Walking a nanobody across a helical, charge-rich face of an LprI family protein

The surface in question is a mostly helical face of the target, with a short loop at A114 and G115 along one side. It mixes greasy side chains (F23, F35, V50, V119, L123) with many charged ones: D39, E46 and E126 are acidic, while R40, R92, R96 and R99 are basic. H42, H103 and S122 add polar spots. A binder here has to bury some grease and also answer the charges.

The target is a lysozyme inhibitor LprI family protein from Sphingomonas, possibly one domain of it. The binder is a nanobody, which reaches its target mainly through three loops, CDR1, CDR2 and CDR3. Both chains are numbered sequentially from their first residue, so the nanobody numbers are not a standard antibody scheme. Every structure and every binding effect described here was computed, and none was measured at the bench.

Target sequence: MIWLALFLAQADGVERTKEDEAFCSSDKSGQPYRFCMADREHARAERQLVVAFARARRAAVEQKRRIDAFRRSTGDVTLLGNPMLVLETSQRVWERSFRADCHLLGLASATGNAGTEGVTASLKCEVDRIQQRVQFLEQAF

Starting nanobody: DVQLQASGGGSVQAGGSLRLSCVASQNISSFIRVGWYRQVPGSQRERVALIFSDVSLLAGSVEGRFTISRDNAKNSIYLQMNNLKPEDSAVYYCRAEGLDRYWGQGTQVTVSS

Structure prediction before any mutation:
Amino acid sequence: MIWLALFLAQADGVERTKEDEAFCSSDKSGQPYRFCMADREHARAERQLVVAFARARRAAVEQKRRIDAFRRSTGDVTLLGNPMLVLETSQRVWERSFRADCHLLGLASATGNAGTEGVTASLKCEVDRIQQRVQFLEQAF
Amino acid sequence: DVQLQASGGGSVQAGGSLRLSCVASQNISSFIRVGWYRQVPGSQRERVALIFSDVSLLAGSVEGRFTISRDNAKNSIYLQMNNLKPEDSAVYYCRAEGLDRYWGQGTQVTVSS
């Protein structure tokens, strides 16, 4: 049910936002507040990524077992490669890419202060990339 | 490969102070972010403080009580912890982030009421 899933995601997102606001409550309009909010969202995205990657790794192990069983039963090799190794390589390349991009965005967003606005922009950039990666990992397996 | 060695933990009474140190095996000025995390058993690690470029940023729960700094000449990152509370008790880890991420071994901080 796509509409039910959208309602549940919206409600969960609102509840998470309220929790973060309570945690970060010293000054909702100031830069320390924006950093606190971005940092909490980033930590949540990182935890989501850990879960998604663990699931993807288990699926890759199972796919390796299916490939090996097919090779044994048929004597033919029609599918080559190690899905676990490819997954791990893909993850490492992706991590280096988004960190470089988000560091560059943080520098490009710096003002004469060069400070918290650049850090906040970098963190939000990373959140967006991590969320896209979570979706990719969930769809690929 | 980069190694990070964290030290300086210990037991203190509430209201006390501790200074954590983290020494890197390589030049820390090449990392885009360096920082401190903490973890209690059964919970996720949480970010306590970080340095991005020359800007220090602290989690709200420790703002005003903790200070992060670095000394590039000594390849070291420091966490000064003042007015410690029992809820600050955790294993503290330093972290360096560049194109790759590295963790230090933890150092235990225990704050008694």
């Amino acid at each position: 049910m796509i509409w039910l899933a959208l309602f549940l995601a919206q409600a969960d997102g609102v509840e998470r936002t309220k929790e973060d606001e309570a945690f970060c409550s010293s000054d909702k309009s100031g830069q320390p507040y924006r950093f606190c909010m971005a940092d909490r969202e980033h930590a949540r995205a990182e935890r989501q990524l850990v879960v998604a990657f663990a699931r993807a790794r288990r699926a890759a192990v199972e796919q390796k077992r299916r490939i090996d069983a097919f090779r044994r039963s048929t004597g033919d090799v029609t599918l080559l490669g190690n899905p676990m190794l490819v997954l791990e390589t893909s993850q490492r390349v992706w991590e280096r890419s988004f960190r470089a991009d988000c560091h560059l965005l943080g520098l490009a967003s710096a003002t004469g202060n060069a400070g918290t606005e650049g850090v906040t922009a970098s963190l939000k950039c990373e959140v967006d990339r991590i969320q896209q990666r979570v979706q990719f990992l969930e769809q690929a397996f | 490969d980069v190694q990070l060695q964290a030290s300086g933990g210990g037991s203190v009474q509430a209201g006390g102070s501790l200074r954590l140190s983290c020494v890197a095996s390589q030049n820390i000025s090449s990392f885009i972010r360096v920082g401190w995390y903490r973890q209690v058993p059964g919970s996720q690690r949480e970010r306590v403080a970080l340095i991005f470029s020359d800007v220090s940023l602290l989690a709200g729960s420790v703002e005003g009580r903790f200070t992060i700094s670095r000394d590039n000449a000594k390849n070291s990152i420091y966490l000064q912890m003042n007015n410690l509370k029992p809820e600050d008790s955790a294993v503290y880890y330093c972290r360096a982030e560049g194109l790759d991420r590295y963790w230090g071994q933890g150092t235990q901080v225990t704050v008694s009421s």

The starting nanobody had no trustworthy modelled placement on the target, so its own contacts can't be read. Each variant below was built on the current lead, meaning the best design up to that point.

What L58Y in CDR2 does to binding was predicted to be very little: it left it about as it was. Y58 sat near the target's Q31 with only a marginal contact. A larger aromatic ring with so little to lean on would plausibly add little. The starting nanobody remained the current lead, with L58.

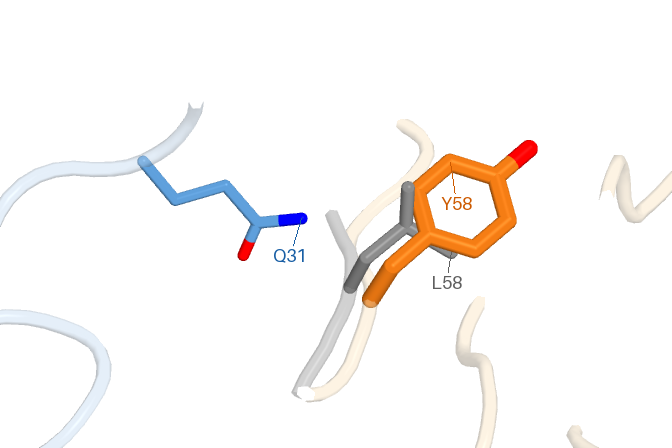
Close-up of the L58Y substitution in the binder, old side chain in gray and new one in orange, with target residue Q31 in blue. Throughout, dashed lines are the polar contacts of just the one model drawn; the text counts only contacts that most of the models share.

The F52I, L58I variant, with both changes in CDR2, was thought to leave the binder less able to bind the target than the current lead. Neither position had a reliable modelled contact before or after, so the contacts don't explain the drop, and the two substitutions can't be separated. Neither was kept.

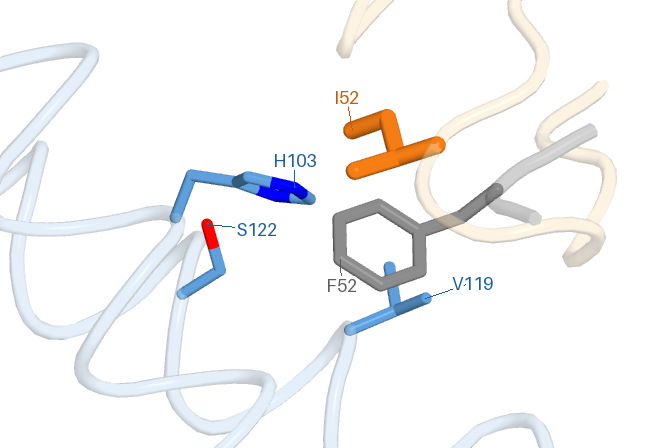
Close-up of F52I in the binder, with target residues H103, V119 and S122.

The I32N, L57F variant changed CDR1 and CDR2 together, and its affinity for the target was estimated to be higher than that of the starting nanobody. This one had a readable interface. N32 hydrogen-bonded to the target's H103 and sat against it, while F57 rested on Q31 and F35. A polar side chain beside a histidine and an aromatic one beside a phenylalanine are both sensible matches, though the pair was tested only together. Both were carried forward.

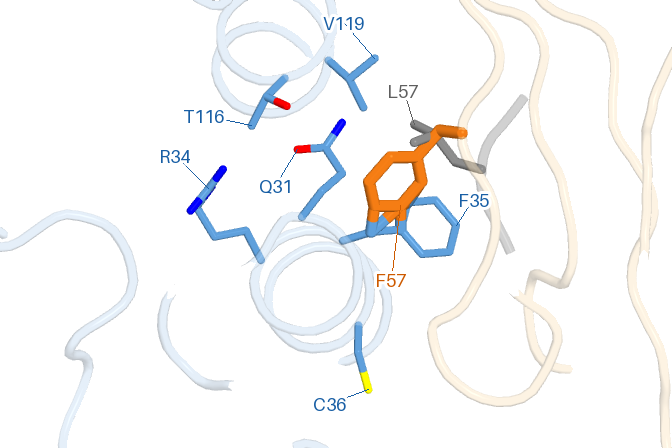
Close-up of L57F in the binder, with target residues Q31, R34, F35, C36, T116 and V119.

What F57W (CDR2) and G98R (CDR3) do together to binding was predicted to be a large weakening. In the current lead, F57 covered Q31 and F35, and G98 only grazed the target's R99. The variant had no reliable contacts at either position. One likely factor is that R98 would bring a positive charge near R99, which is also positive, but the bulkier W57 may have contributed. The lead kept F57 and G98.

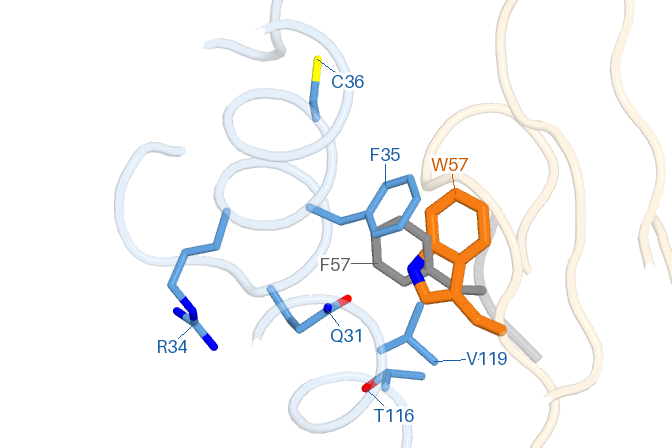
Close-up of F57W in the binder, with target residues Q31, R34, F35, C36, T116 and V119.

The N32S, F52V, F57L variant was thought to leave the binder far less able to bind the target than the current lead. All three positions had been in use: N32 on H103, F52 against H103, V119 and S122, and F57 on Q31 and F35. None held a dependable contact afterwards. All three replacements are smaller, so lost contact area is a reasonable guess, with no way to divide the blame. The lead was unchanged.

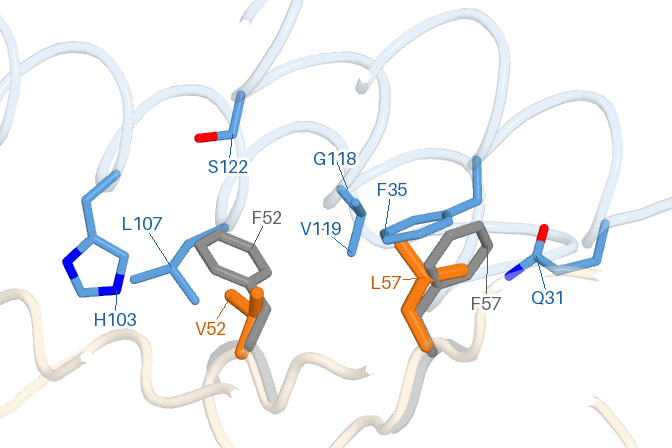
Close-up of F57L and F52V in the binder, laid onto the earlier design's pose, with target residues Q31, F35, H103, L107, G118, V119 and S122.

The F57L, D100N variant paired a CDR2 change with one in CDR3, and its affinity was estimated to be lower than that of the current lead. D100 had formed a salt bridge with the target's R96, and F57 had covered Q31 and F35. Asparagine is close to aspartate in size but carries no charge, so it cannot replace that salt bridge. The loss of the phenylalanine ring may matter as well. Both substitutions were dropped.

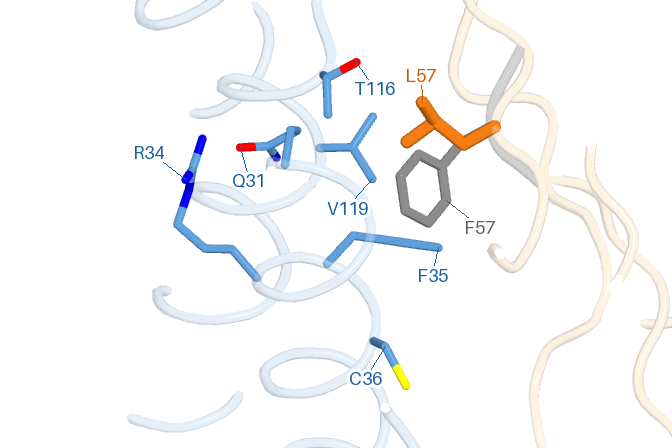
Close-up of F57L in the binder, with target residues Q31, R34, F35, C36, T116 and V119.

What E97W and L99E, both in CDR3, do to binding was predicted to be a severe weakening. E97 had paired with the target's R99 in a salt bridge, despite lying near the like-charged E126. L99 had packed against R96 and A100, and its backbone had hydrogen-bonded to R99. Tryptophan cannot supply the negative charge of E97, which may be part of the cost. The lead kept E97 and L99.

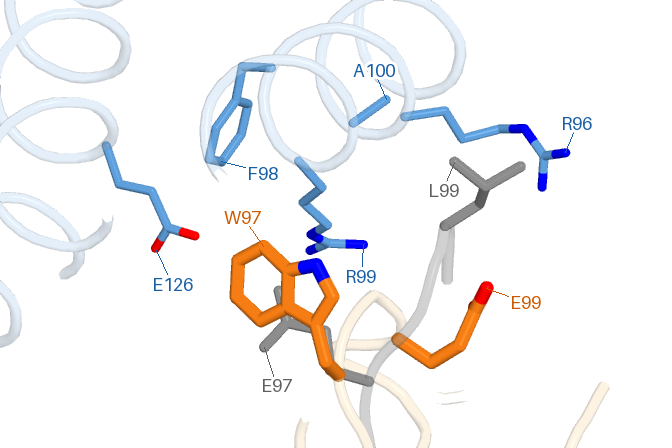
Close-up of E97W and L99E in the binder, laid onto the earlier design's pose, with target residues R96, F98, R99, A100 and E126.

The N32Q, F52L variant, changed in CDR1 and CDR2, was thought to leave the binder much less able to bind the target than the current lead. N32 had hydrogen-bonded to H103, and F52 had lain over H103, V119 and S122. Glutamine keeps the same polar group on a longer chain, so polarity alone evidently did not rescue the pair; the different length may have upset the fit. Neither substitution was kept.

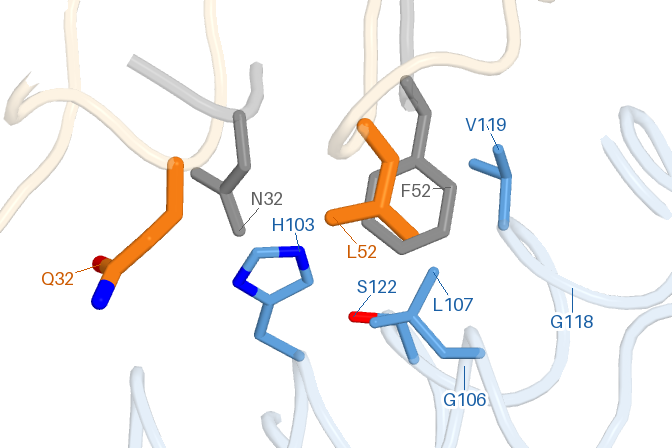
Close-up of F52L and N32Q in the binder, with target residues H103, G106, L107, G118, V119 and S122.

The F52A, L99D variant's affinity was estimated to be far below that of the current lead. F52A strips nearly all the side chain from a CDR2 residue that had covered H103, V119 and S122. L99D puts a charge where a greasy CDR3 residue had packed on R96 and A100. Less buried grease is the simplest reading, shared between the two. The lead stayed as it was.

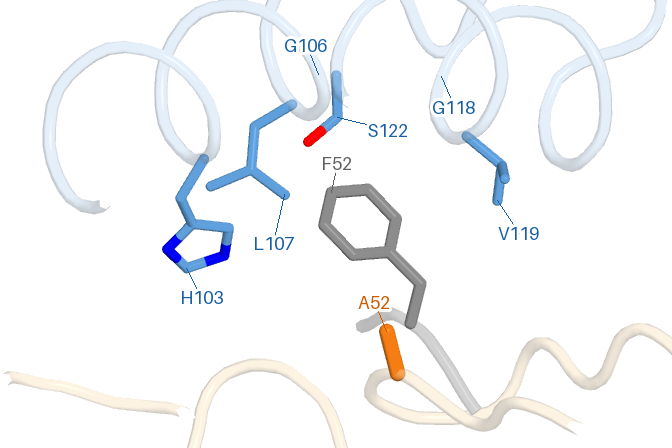
Close-up of F52A in the binder, laid onto the earlier design's pose, with target residues H103, G106, L107, G118, V119 and S122.

What A59Y (CDR2) and D100T (CDR3) do to binding was predicted to be a weakening. A59 had no lasting contact with the target, whereas D100 held its salt bridge with R96. Threonine is uncharged and could not keep that bridge, though crowding from the much larger Y59 can't be excluded. The lead kept A59 and D100.

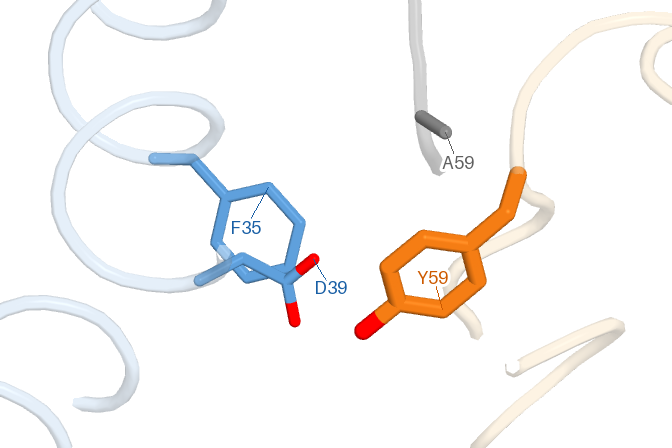
Close-up of A59Y in the binder, with target residues F35 and D39.

The F52Y, L58R, R101A variant, with two changes in CDR2 and one in CDR3, was thought to leave the binder better able to bind the target than the current lead. Y52 still packed on V119, R58 found no lasting partner, and A101 merely grazed R99. The old R101 had bridged to the target's E46 but also sat near the positive R99, so relief of that repulsion may have helped. Against that, E97 lost its packing on R99 and R95 came close to the same arginine. All three substitutions were carried forward, with no way to rank them.

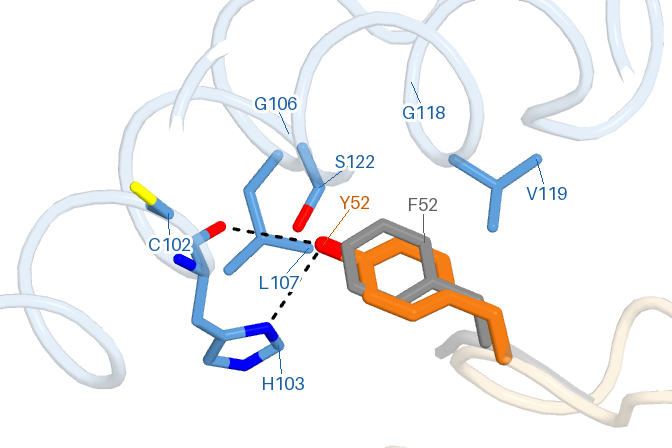
Close-up of F52Y in the binder, with target residues C102, H103, G106, L107, G118, V119 and S122.

The N32P, F57L, A101L variant's affinity was estimated to be lower than that of the current lead. The binder shifted on the target, yet P32 still touched H103, L57 still covered F35, and L101 now packed on R99. What went missing was the hydrogen bond from N32 to H103, which proline's side chain has no polar group to make. That may be part of the answer, but the three changes came together. None was kept.

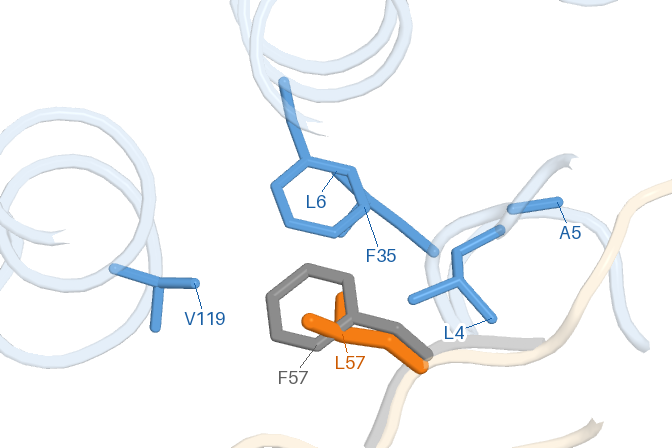
Close-up of F57L in the binder, the old binder laid onto the new pose, with target residues L4, A5, L6, F35 and V119.

What V55H and R58D, both in CDR2, do to binding was predicted to be a strengthening. V55 had only brushed the target's G115, and H55 packed on it. R58 had been idle, while D58 hydrogen-bonded to Q31 through both its side chain and its backbone. Y52 also came to rest on G118. The shorter, polar aspartate seems a better partner for Q31, though the gain belongs to the pair. Both joined the lead.

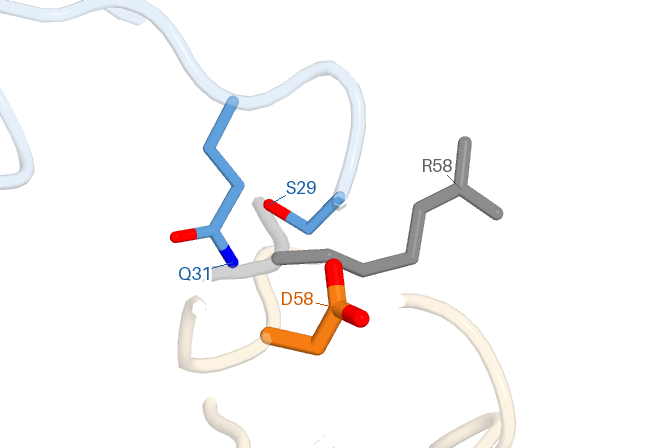
Close-up of R58D in the binder, with target residues S29 and Q31.

The V34L, L50H variant, changed in CDR1 and CDR2, was thought to leave the binder better able to bind the target than the current lead. Position 34 had no lasting contact before or after. L50 had packed on F35, and H50 instead hydrogen-bonded to D39, a polar match for an acidic residue. The binder also shifted, so that Y37 engaged E46 and R47 hydrogen-bonded to H42, while Y52 gave up H103 and G118. Both substitutions were carried forward.

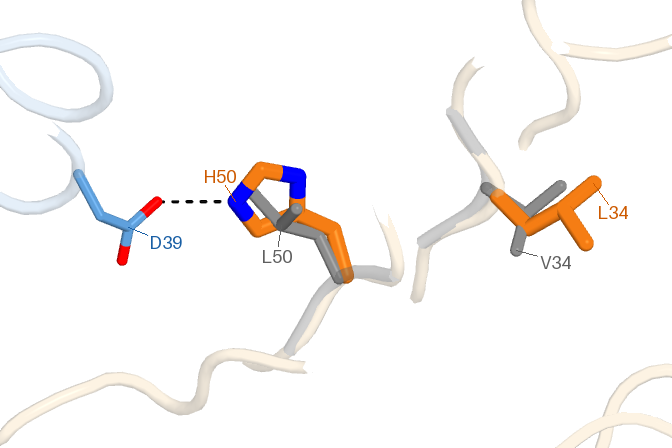
Close-up of L50H and V34L in the binder, the old binder laid onto the new pose, with target residue D39.

The S53L variant, a single change in CDR2, had an estimated affinity higher than that of the current lead. S53 had hardly met V119, while L53 packed on both H103 and V119. A larger, greasy side chain suits that patch. Nearby, Y52 moved from V119 to L123 and hydrogen-bonded to E126, and L99 packed on A100, although R95 lost a salt bridge with E46. With nothing else altered, the predicted gain belongs to this substitution, and L53 was kept.

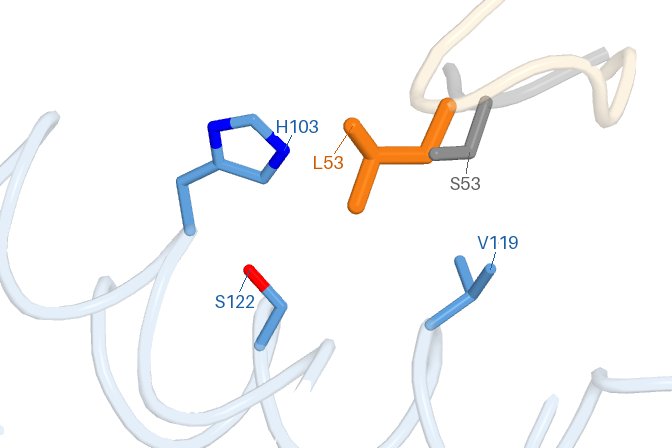
Close-up of S53L in the binder, with target residues H103, V119 and S122.

What S56T, another single change in CDR2, does to binding was predicted to be a large weakening. S56 had no lasting contact. T56 hydrogen-bonded to the target's D20 through both side chain and backbone, but the whole binder was now placed differently. New hydrogen bonds therefore did not make up for the altered placement, and the contacts don't show why one extra methyl group would cause it. The lead kept S56.

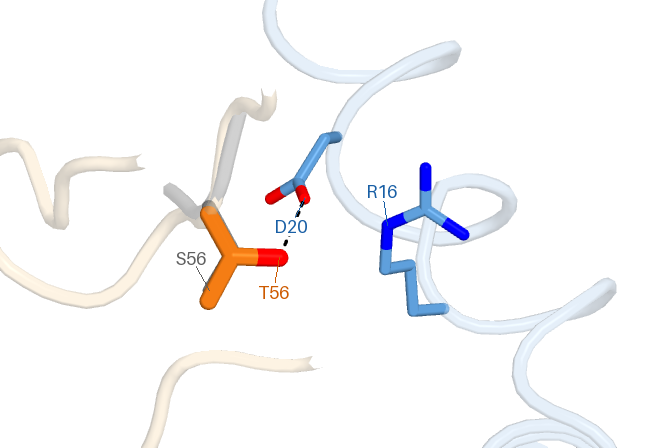
Close-up of S56T in the binder, the old binder laid onto the new pose, with target residues R16 and D20.

The F57L, D100T variant, changed in CDR2 and CDR3, was thought to leave the binder far less able to bind the target than the current lead. L57 held on to F35, D39 and L123 but lost V119. T100 only skimmed R96, where D100 had made a salt bridge. The binder shifted, and Y37 and R47 lost their contacts with E46 and H42. The missing negative charge opposite R96 is a likely contributor. Neither substitution was kept.

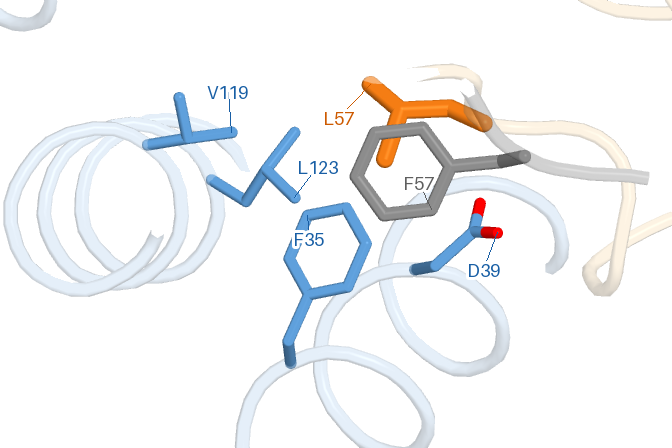
Close-up of F57L in the binder, with target residues F35, D39, V119 and L123.

The best design overall was therefore the S53L variant, predicted to bind far better than the starting nanobody. It carries I32N, V34L, L50H, F52Y, S53L, V55H, L57F, L58D and R101A.

Final nanobody: DVQLQASGGGSVQAGGSLRLSCVASQNISSFNRLGWYRQVPGSQRERVAHIYLDHSFDAGSVEGRFTISRDNAKNSIYLQMNNLKPEDSAVYYCRAEGLDAYWGQGTQVTVSS

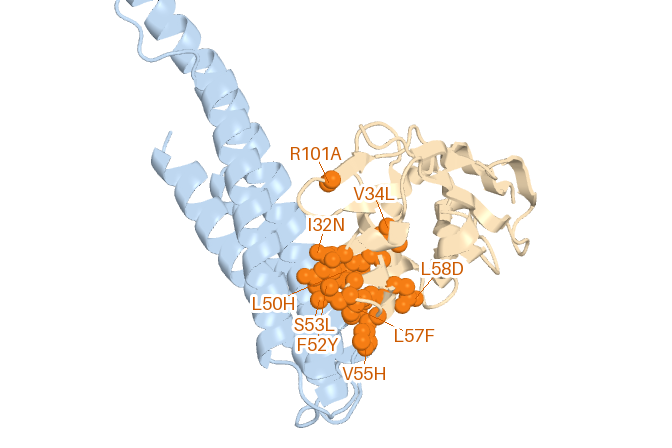
The whole final complex, target in pale blue and binder in pale orange, with the side chains that differ from the start as orange spheres.

For this target, the predictions favor a greasy and aromatic CDR2 flanked by well-placed charges. Position 57 favors phenylalanine over F35, V119 and L123; leucine and tryptophan appeared only in weaker variants, always with other changes. Position 53 favors leucine against H103 and V119, the clearest single lesson. Position 52 favors a large aromatic: tyrosine reaches S122, L123 and E126, and the smaller aliphatic side chains all came in weaker combinations. Histidine looks useful at 50, facing D39, and at 55, near F35, G115 and V119, though each arrived with a partner.

In CDR3, keep an acid at 100 for R96 and at 97 for R99, and a greasy leucine at 99; replacements there always fell short, though never tested alone. R33, Y37 and R47 answer the acidic E126, E46 and D39. N32 helped as part of a pair early on, but has no lasting contact in the final model. The things to avoid are uncharged replacements for those acids, extra positive charge near R99, and even a small change at S56, where threonine alone was predicted to be costly.